User: What chemical problem does this site on prefoldin subunit 6 from Kickxellaceae pose for a minibinder?

Target sequence: MAEKRQALEKVTMALQELRKEQATLVSNHQKLDSQLQENEIVEKEFKHLKDNARIYKLIGPVLVPQEKAEATTNVQKRLEYIRDELKRVDARLKKLSEDQQTTSMDAYKLQMELQNASTSASA

Starting binder: MTPAERAAERRRRIRAYLRAVAPALVELYARHPGERIHIDAQDALAGDPEGTAEEFRRFMREFRQVIRRARRRARRELRRRAA

Predicted starting complex, target first:
């Protein structure tokens, strides 16, 4: 009885920790997805520019001339980085979801065992 | 500070920033009349850890309005100088 209650408490605490980590990863995913959308907009704008267009980069209040090829490459590198990070976060979220399912099942089994033992003792 | 207070402060900073940039845009367009100019504002919000896609889209809408006004003002200034 006491050993099973302690096991249930440990499993419940583990589930809480998994949920906390999941919330952090969901927040990170939302930030990365926002960055992806921003950079995709920029990439589309660069693809429609004519070769003779002047490009200026806004750095603070200052406008700095920029080469089109360099600007295009920088956006593409950022997109690759963001997509790779999203893949990593998605994989961790999938693993956490699997761990939560297993941990929830363990908690349910322990609860049923404790409930059945309490009912039998009355008899 | 509440999340609503942080959002309001961020919007005030963005509006003040756009006001500070507008004169430079007018001068740039006046210097290159009739030329195609693209302004890359991708890094304008760099260092904002709480930025969202919706806030970036709002910034881009406001920035495009600032650009339109700057282009019109540059054309008026060029006509004034030619007269």
């Amino acid at each position: 009885m006491a050993e099973k209650r302690q096991a249930l408490e440990k499993v419940t605490m583990a589930l809480q920790e998994l949920r906390k980590e999941q919330a952090t990863l969901v927040s990170n995913h939302q930030k990365l997805d926002s960055q992806l959308q921003e950079n995709e907009i920029v990439e589309k704008e660069f693809k429609h520019l004519k070769d003779n267009a002047r490009i200026y980069k806004l750095i603070g209040p200052v406008l700095v001339p920029q080469e089109k090829a360099e600007a295009t490459t920088n956006v593409q590198k950022r997109l690759e980085y963001i997509r790779d990070e999203l893949k990593r976060v998605d994989a961790r979220l999938k693993k956490l979801s699997e761990d939560q399912q297993t941990t929830s099942m363990d908690a349910y089994k322990l609860q049923m065992e404790l409930q059945n033992a309490s009912t039998s003792a009355s008899a | 500070m509440t999340p609503a207070e942080r959002a309001a402060e961020r919007r005030r900073r963005i509006r003040a920033y756009l006001r500070a940039v507008a004169p430079a845009l007018v001068e740039l367009y006046a210097r290159h009349p009739g030329e195609r100019i693209h302004i890359d504002a991708q890094d304008a919000l760099a260092g904002d850890p709480e930025g969202t896609a919706e806030e970036f889209r709002r910034f881009m809408r406001e920035f495009r309005q600032v650009i339109r006004r700057a282009r019109r003002r540059a054309r008026r200034e060029l006509r004034r100088r030619a007269a």

Model: The site mixes strand backbone, hydrophobic side chains and charged helical surfaces, so a binder must cover nonpolar patches while giving nearby polar groups partners. Each change is judged by how a computer model rates the interface, so structures and outcomes alike are computed, not measured.

User: What does Tyr17Phe/Glu35Trp/Asp43Tyr do to the starting binder?

Model: It is predicted to be strongly deleterious. Originally, binder Tyr17 hydrogen-bonds to the target's Gly60 backbone, while loop residues Glu35 and Asp43 form salt bridges to target Arg54 and to Lys57 and Arg78, respectively. Removing the hydroxyl and both charges may be costly, but the variant has no reliable pose.

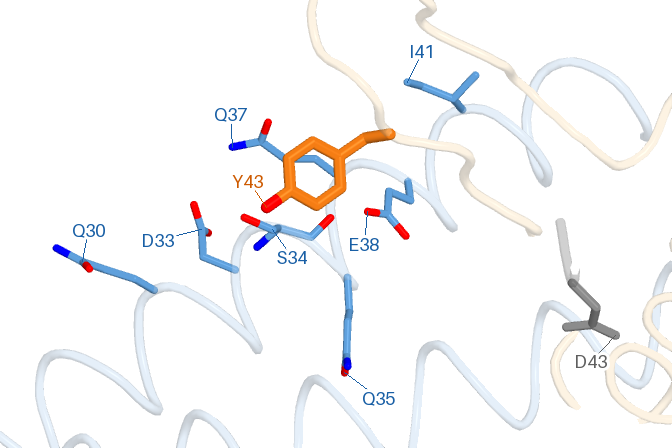
Asp43Tyr is overlaid on the earlier pose near target Gln35 and Glu38, with the old side chain gray, the new orange and target residues blue. These views use one predicted model apiece and draw its polar contacts as dashes; the text goes by what most predictions agree on, which may be fewer bonds.

User: What about His32Asn/Ala41Pro/Gly51Ala?

Model: This scores above the start and becomes the current lead. All three replacements lie in binder loops. Asn32 adds a hydrogen bond to target Arg54, and the Ala51 backbone gains one to target Lys31. Pro41 only grazes target Leu58 but may stiffen its loop, where binder Asp40 gains a salt bridge to target Arg78. The credit cannot be divided.

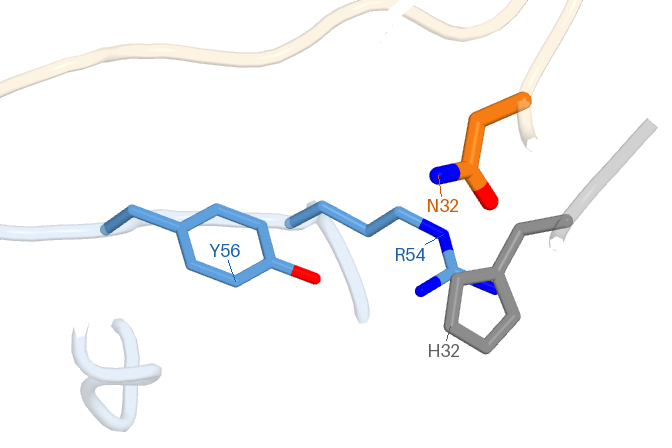
His32Asn is shown with target Arg54 and Tyr56.

User: How does Arg36Phe/Ile39Tyr/Asp40Tyr fare?

Model: It scores below the current lead. Binder Phe36 gains packing against target Glu45 and Leu49, but strand residue 39 loses target Tyr56 and Leu63. Tyr40 gives up backbone hydrogen bonds to target Tyr56 and Leu58, plus the Arg78 salt bridge. Those losses probably outweigh the gain.

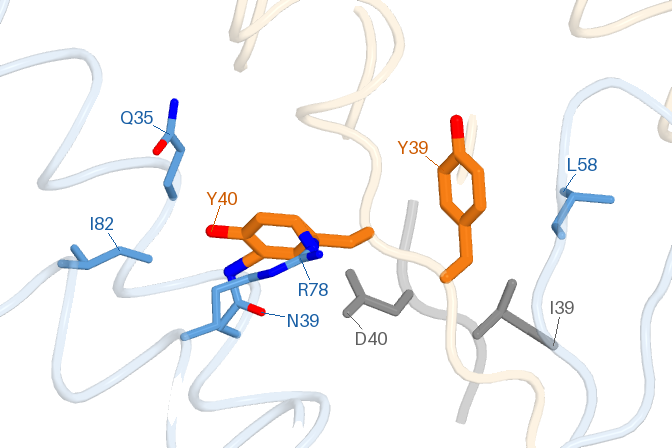
Asp40Tyr and Ile39Tyr appear near target Asn39, Leu58 and Arg78, with the old binder overlaid on the new pose.

User: And Asp40Leu/Asp43Leu/Phe56Leu?

Model: Predicted binding is much weaker, with no dependable placement. Leucine cannot reproduce binder Asp40's salt bridge, and it offers less surface than Phe56, which in the lead's second helix rests against target Ser34, Gln35 and Glu38. Either loss could matter.

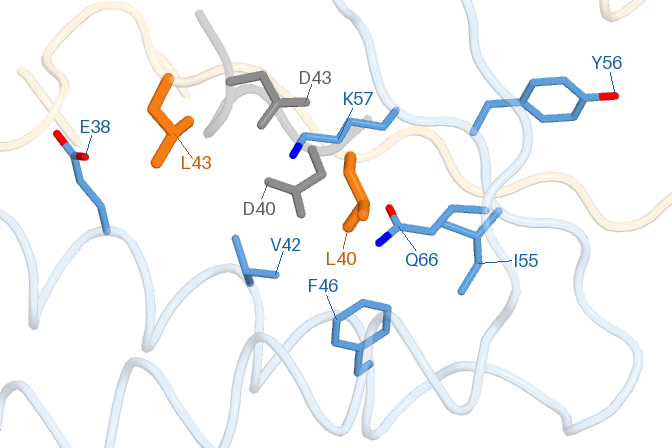
Asp40Leu and Asp43Leu are shown with target Phe46, Tyr56 and Lys57.

User: What happens with Asn32Ile/Arg57Thr/Arg64Ala?

Model: This round scores far below the lead. The original residues hydrogen-bond to target Arg54, hydrogen-bond to Ser34 and pair with Glu38, respectively. Losing these polar links is a plausible cause, though the new arrangement is too uncertain to interpret.

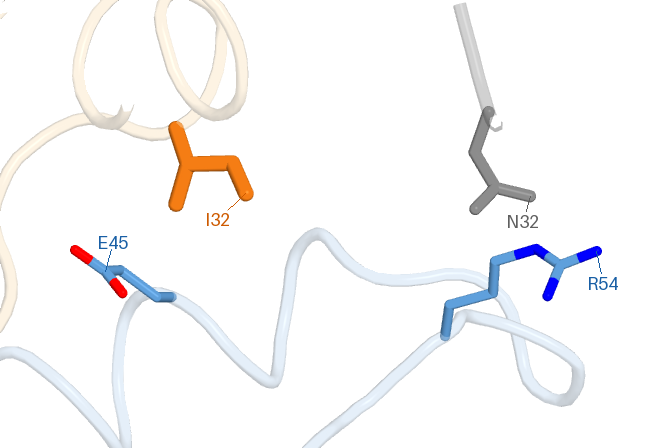
Asn32Ile is overlaid on the earlier pose beside target Glu45 and Arg54.

User: What is the effect of Ile37Tyr/His38Val/Pro41Met?

Model: It is predicted to be strongly deleterious. On the binder's strand, Tyr37 loses contact with target Arg54. Val38 keeps its backbone pairing but no longer reaches target Val42, Glu45 or Ile55. Met41 finds no steady partner, and neighbouring Asp40 loses its bonds to target Leu58 and Arg78. Backbone pairing at position 38 seems insufficient by itself.

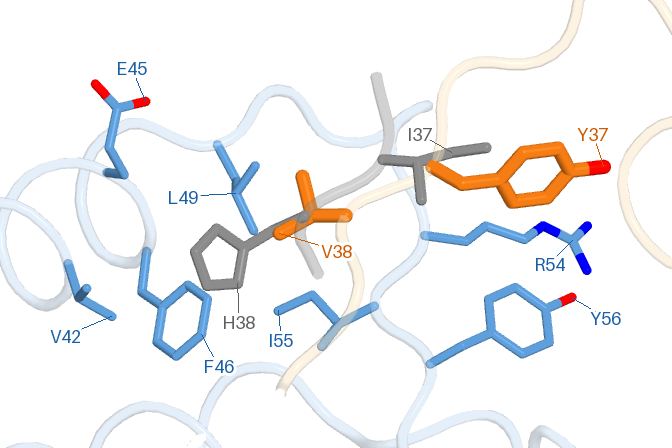
His38Val and Ile37Tyr appear with target Glu45, Phe46, Arg54 and Tyr56.

User: How about Ala24Phe/Asn32Glu/Asp48Asn?

Model: The variant is predicted to bind much more weakly and cannot be placed with confidence. In the lead, Ala24 on the first helix skims target Pro61 and Leu63, Asn32 bonds to target Arg54, and the Asp48 backbone bonds to target Lys31. These contacts offer no clear explanation.

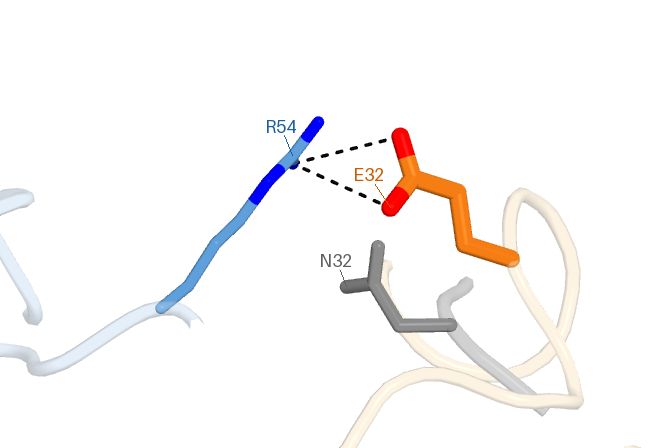
Asn32Glu is shown beside target Arg54.

User: Where does Tyr17Gln/Ile39Leu/Asp43Tyr rank?

Model: It scores far below the lead. Binder Gln17 still touches target Gly60 but loses the hydrogen bond, and Leu39 loses most of isoleucine's packing against target Tyr56, Leu58 and Leu63. Side-chain shape may matter there, and the new contact from binder Tyr43 to target Lys57 does not appear to compensate.

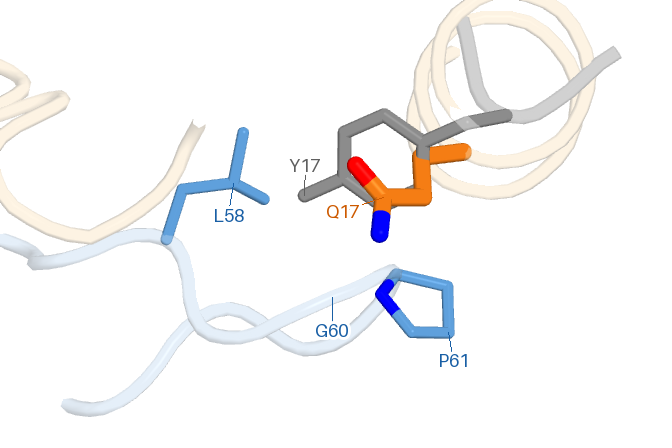
Tyr17Gln appears with target Leu58, Gly60 and Pro61.

User: And Ala20Glu/Arg57Glu/Phe63Met?

Model: These helical replacements are predicted to be beneficial, and all pass into the current lead. The longer Glu20 packs against target Pro61, Glu57 keeps the hydrogen bond to target Ser34 while adding packing, and Met63 preserves contact with target Leu58. Binder Asp40 also meets target Phe46. The added packing may outweigh losses elsewhere, including binder His38's bond to target Glu45.

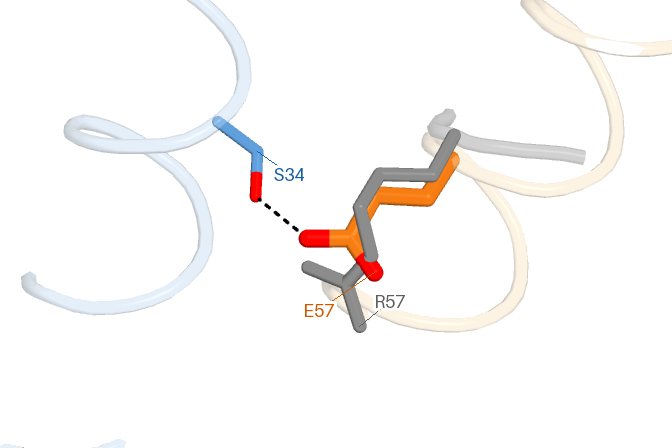
Arg57Glu is shown beside target Ser34.

User: What does Ala24Tyr/Leu45His/Met60Ser do?

Model: It scores far below the new lead. Binder Tyr24 still only brushes target Pro61 and Leu63, and loop position 45 remains without a steady partner. In the second helix, the short Ser60 largely loses methionine's packing against target Glu38, a possible cause.

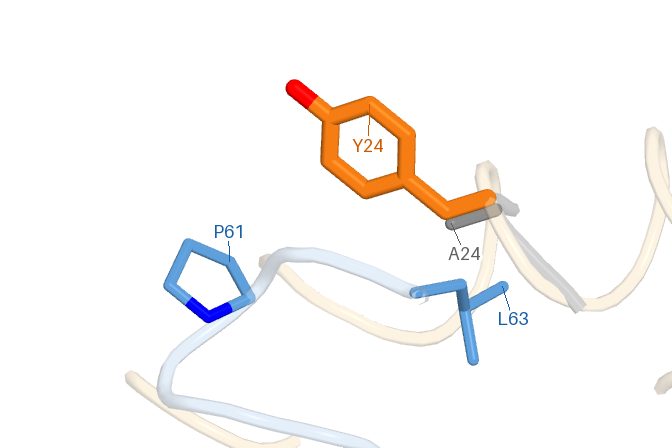
Ala24Tyr appears near target Pro61 and Leu63.

User: How does Val21Ile/Asp40Ile/Arg64Asn compare?

Model: It is predicted to bind more weakly, and the pose shifts. Binder Ile21 retains valine's partners, and Ile40 keeps the backbone pairing. However, the salt bridges from positions 40 and 64 to target Arg78 and Glu38 disappear, suggesting that these charges supply something packing does not.

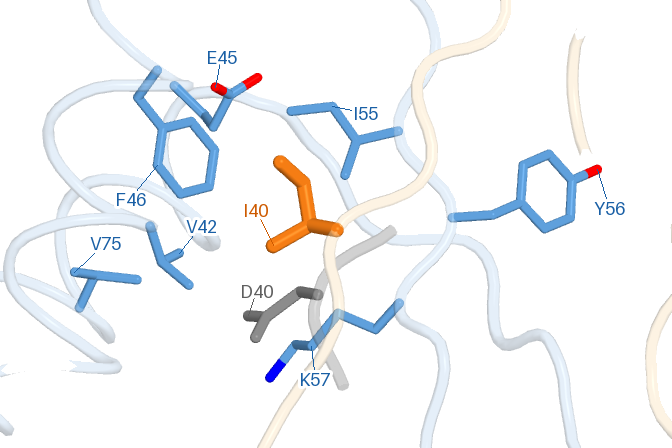
Asp40Ile is shown with target Phe46, Ile55, Tyr56 and Lys57.

User: What about Tyr17Phe/Glu20Arg/Arg36Glu?

Model: The predicted effect is strongly deleterious. Binder Phe17 packs against target Leu58 and Gly60 but lacks the hydroxyl for the Gly60 hydrogen bond. Arg20 reverses a charge while still touching target Pro61, and Glu36 gains packing against target Leu49 and Ala53. The missing bond is a candidate cause, though this round does not isolate it.

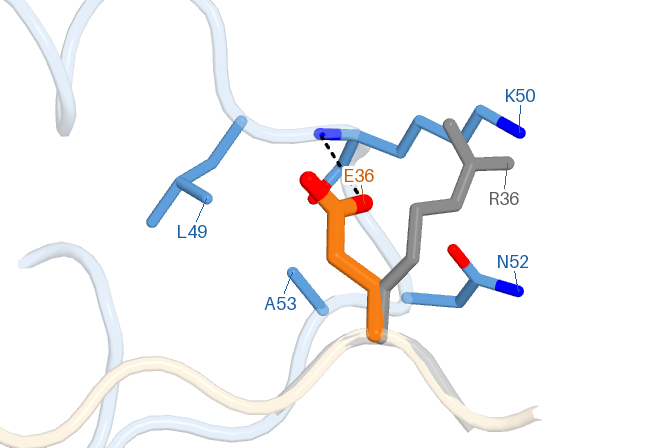
Arg36Glu appears with target Leu49, Lys50 and Ala53.

User: And Asp40Tyr/Asp43Tyr/Met60Lys?

Model: This scores far below the lead and yields no trustworthy pose. Two acidic binder loop residues become bulky aromatics, removing the charge that pairs with target Arg78. Lys60 might in principle pair with target Glu38, which methionine packs against, but no such benefit is evident.

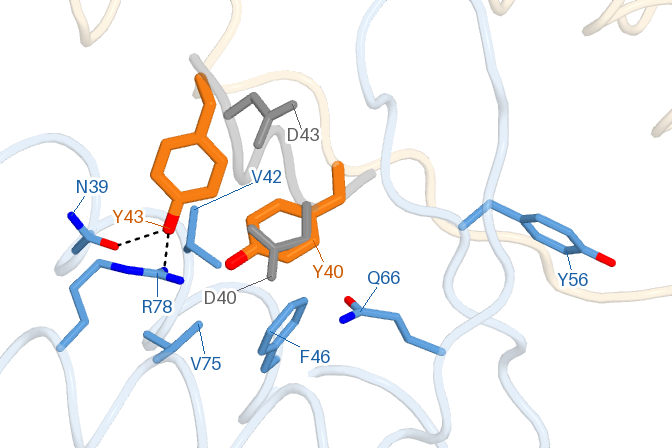
Asp40Tyr and Asp43Tyr are shown with target Phe46, Tyr56 and Arg78.

User: What comes of Val21Ile/Leu28Trp/Arg64Tyr?

Model: Much weaker binding is predicted, with the placement unresolved. Binder Leu28, on the first helix, fits against target Tyr56 and Leu63, where tryptophan may be too large. Tyr64 also lacks the charge for the salt bridge to target Glu38.

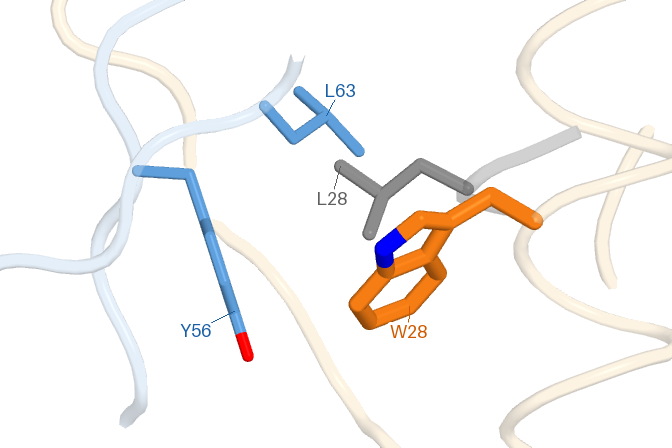
Leu28Trp appears beside target Tyr56 and Leu63.

User: How does Pro41Asp/Leu45Lys/Phe56Tyr do?

Model: It scores below the lead. Binder Asp41 and Lys45 make only glancing contact. Tyr56 trades target Glu38 for Lys31, and neighbouring Glu57 loses its packing against target Ser34. An altered helix fit, or a looser loop without proline, could be responsible.

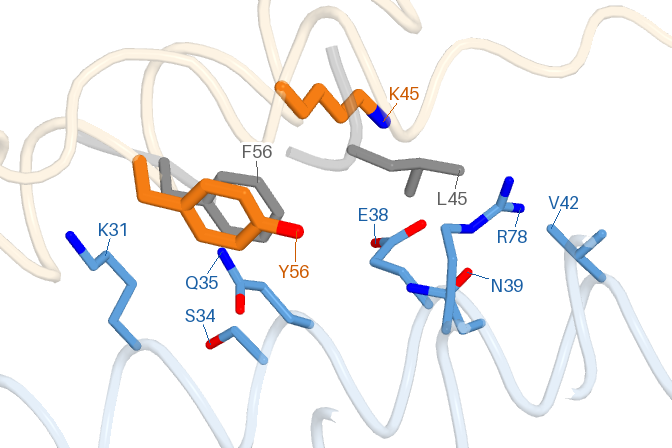
Phe56Tyr and Leu45Lys are shown with target Lys31, Ser34, Gln35 and Glu38.

User: What about Arg36Glu/His38Tyr/Gln42Pro?

Model: This variant is predicted to bind more tightly and becomes the current lead. The larger Tyr38 keeps its backbone pairing, spans target Val42, Glu45, Phe46 and Leu49, and hydrogen-bonds to Glu45. Binder Glu36 bonds to the target's Lys50 backbone, and Pro42 packs against target Leu58, although binder Asp40 loses its bond there. Arg36Glu also appeared in a deleterious combination, so its companions seem to matter.

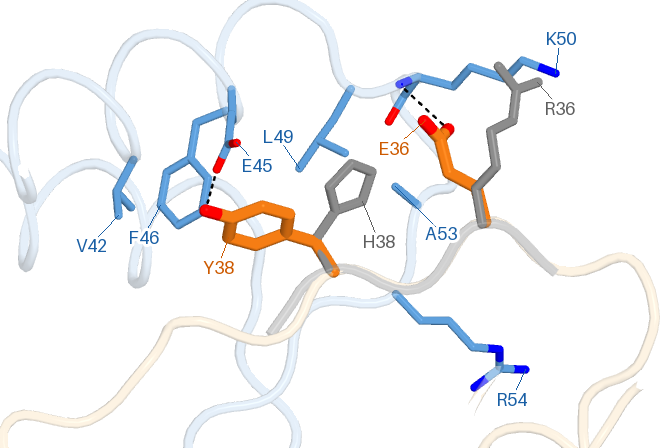
His38Tyr and Arg36Glu appear with target Val42, Glu45, Phe46, Leu49 and Lys50.

User: And Tyr38Ala/Pro42Leu/Asp43Asn?

Model: The set is predicted to be deleterious. Binder Ala38 keeps the backbone pairing but loses target Val42 and Glu45. Leu42 moves from target Leu58 to Val42 and Arg78, and Asn43 loses aspartate's hydrogen bond to target Gln35. This fits a role for the tyrosine's reach without proving it.

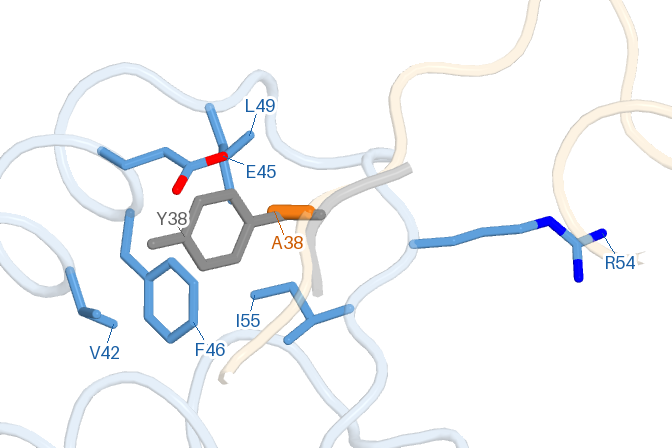
Tyr38Ala is shown with target Val42, Glu45, Phe46 and Leu49.

User: Which design ranks highest overall?

Model: The design combining His32Asn/Ala41Pro/Gly51Ala, Ala20Glu/Arg57Glu/Phe63Met and Arg36Glu/His38Tyr/Gln42Pro does. It scores far above the start and has a confidently predicted interface.

Its sequence: MTPAERAAERRRRIRAYLREVAPALVELYARNPGEEIYIDPPDALAGDPEATAEEFERFMREMRQVIRRARRRARRELRRRAA

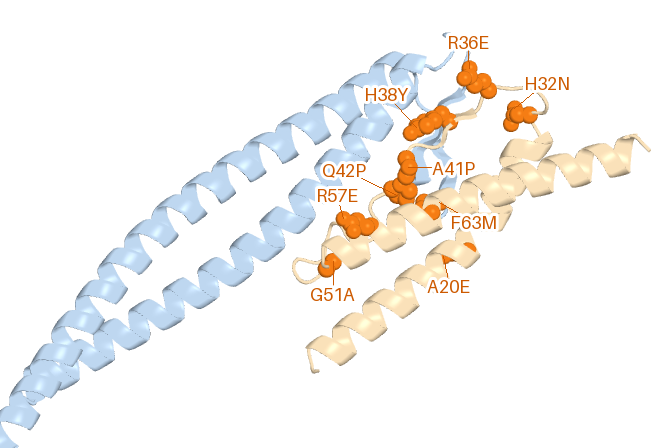
The whole complex shows the target in pale blue and the binder in pale orange, with side chains that differ from the start as orange spheres.

User: What does this target want from a binder?

Model: The predictions favor a binder segment at positions 36 to 40 whose backbone pairs with target Arg54 and Tyr56. It carries isoleucines at 37 and 39, a hydrogen-bonding aromatic at 38 facing target Glu45 and Phe46, and aspartate at 40 for target Arg78, with prolines following in the loop.

Around it, they favor hydrophobic binder residues at 21, 25, 28 and 63 covering target Tyr56, Leu58 and Leu63, and tyrosine at 17 for the target's Gly60 backbone. On the binder's second helix, Phe56 and Met60 lie against target Glu38, while Arg64 pairs with target Glu38 and Glu45.

They disfavor removing the binder's Tyr17 hydroxyl or its charges at 40, 43 and 64, shrinking 38 or 60, and placing large aromatics at 24 or 28. Because every round changes several residues together, these preferences are inferences from combinations.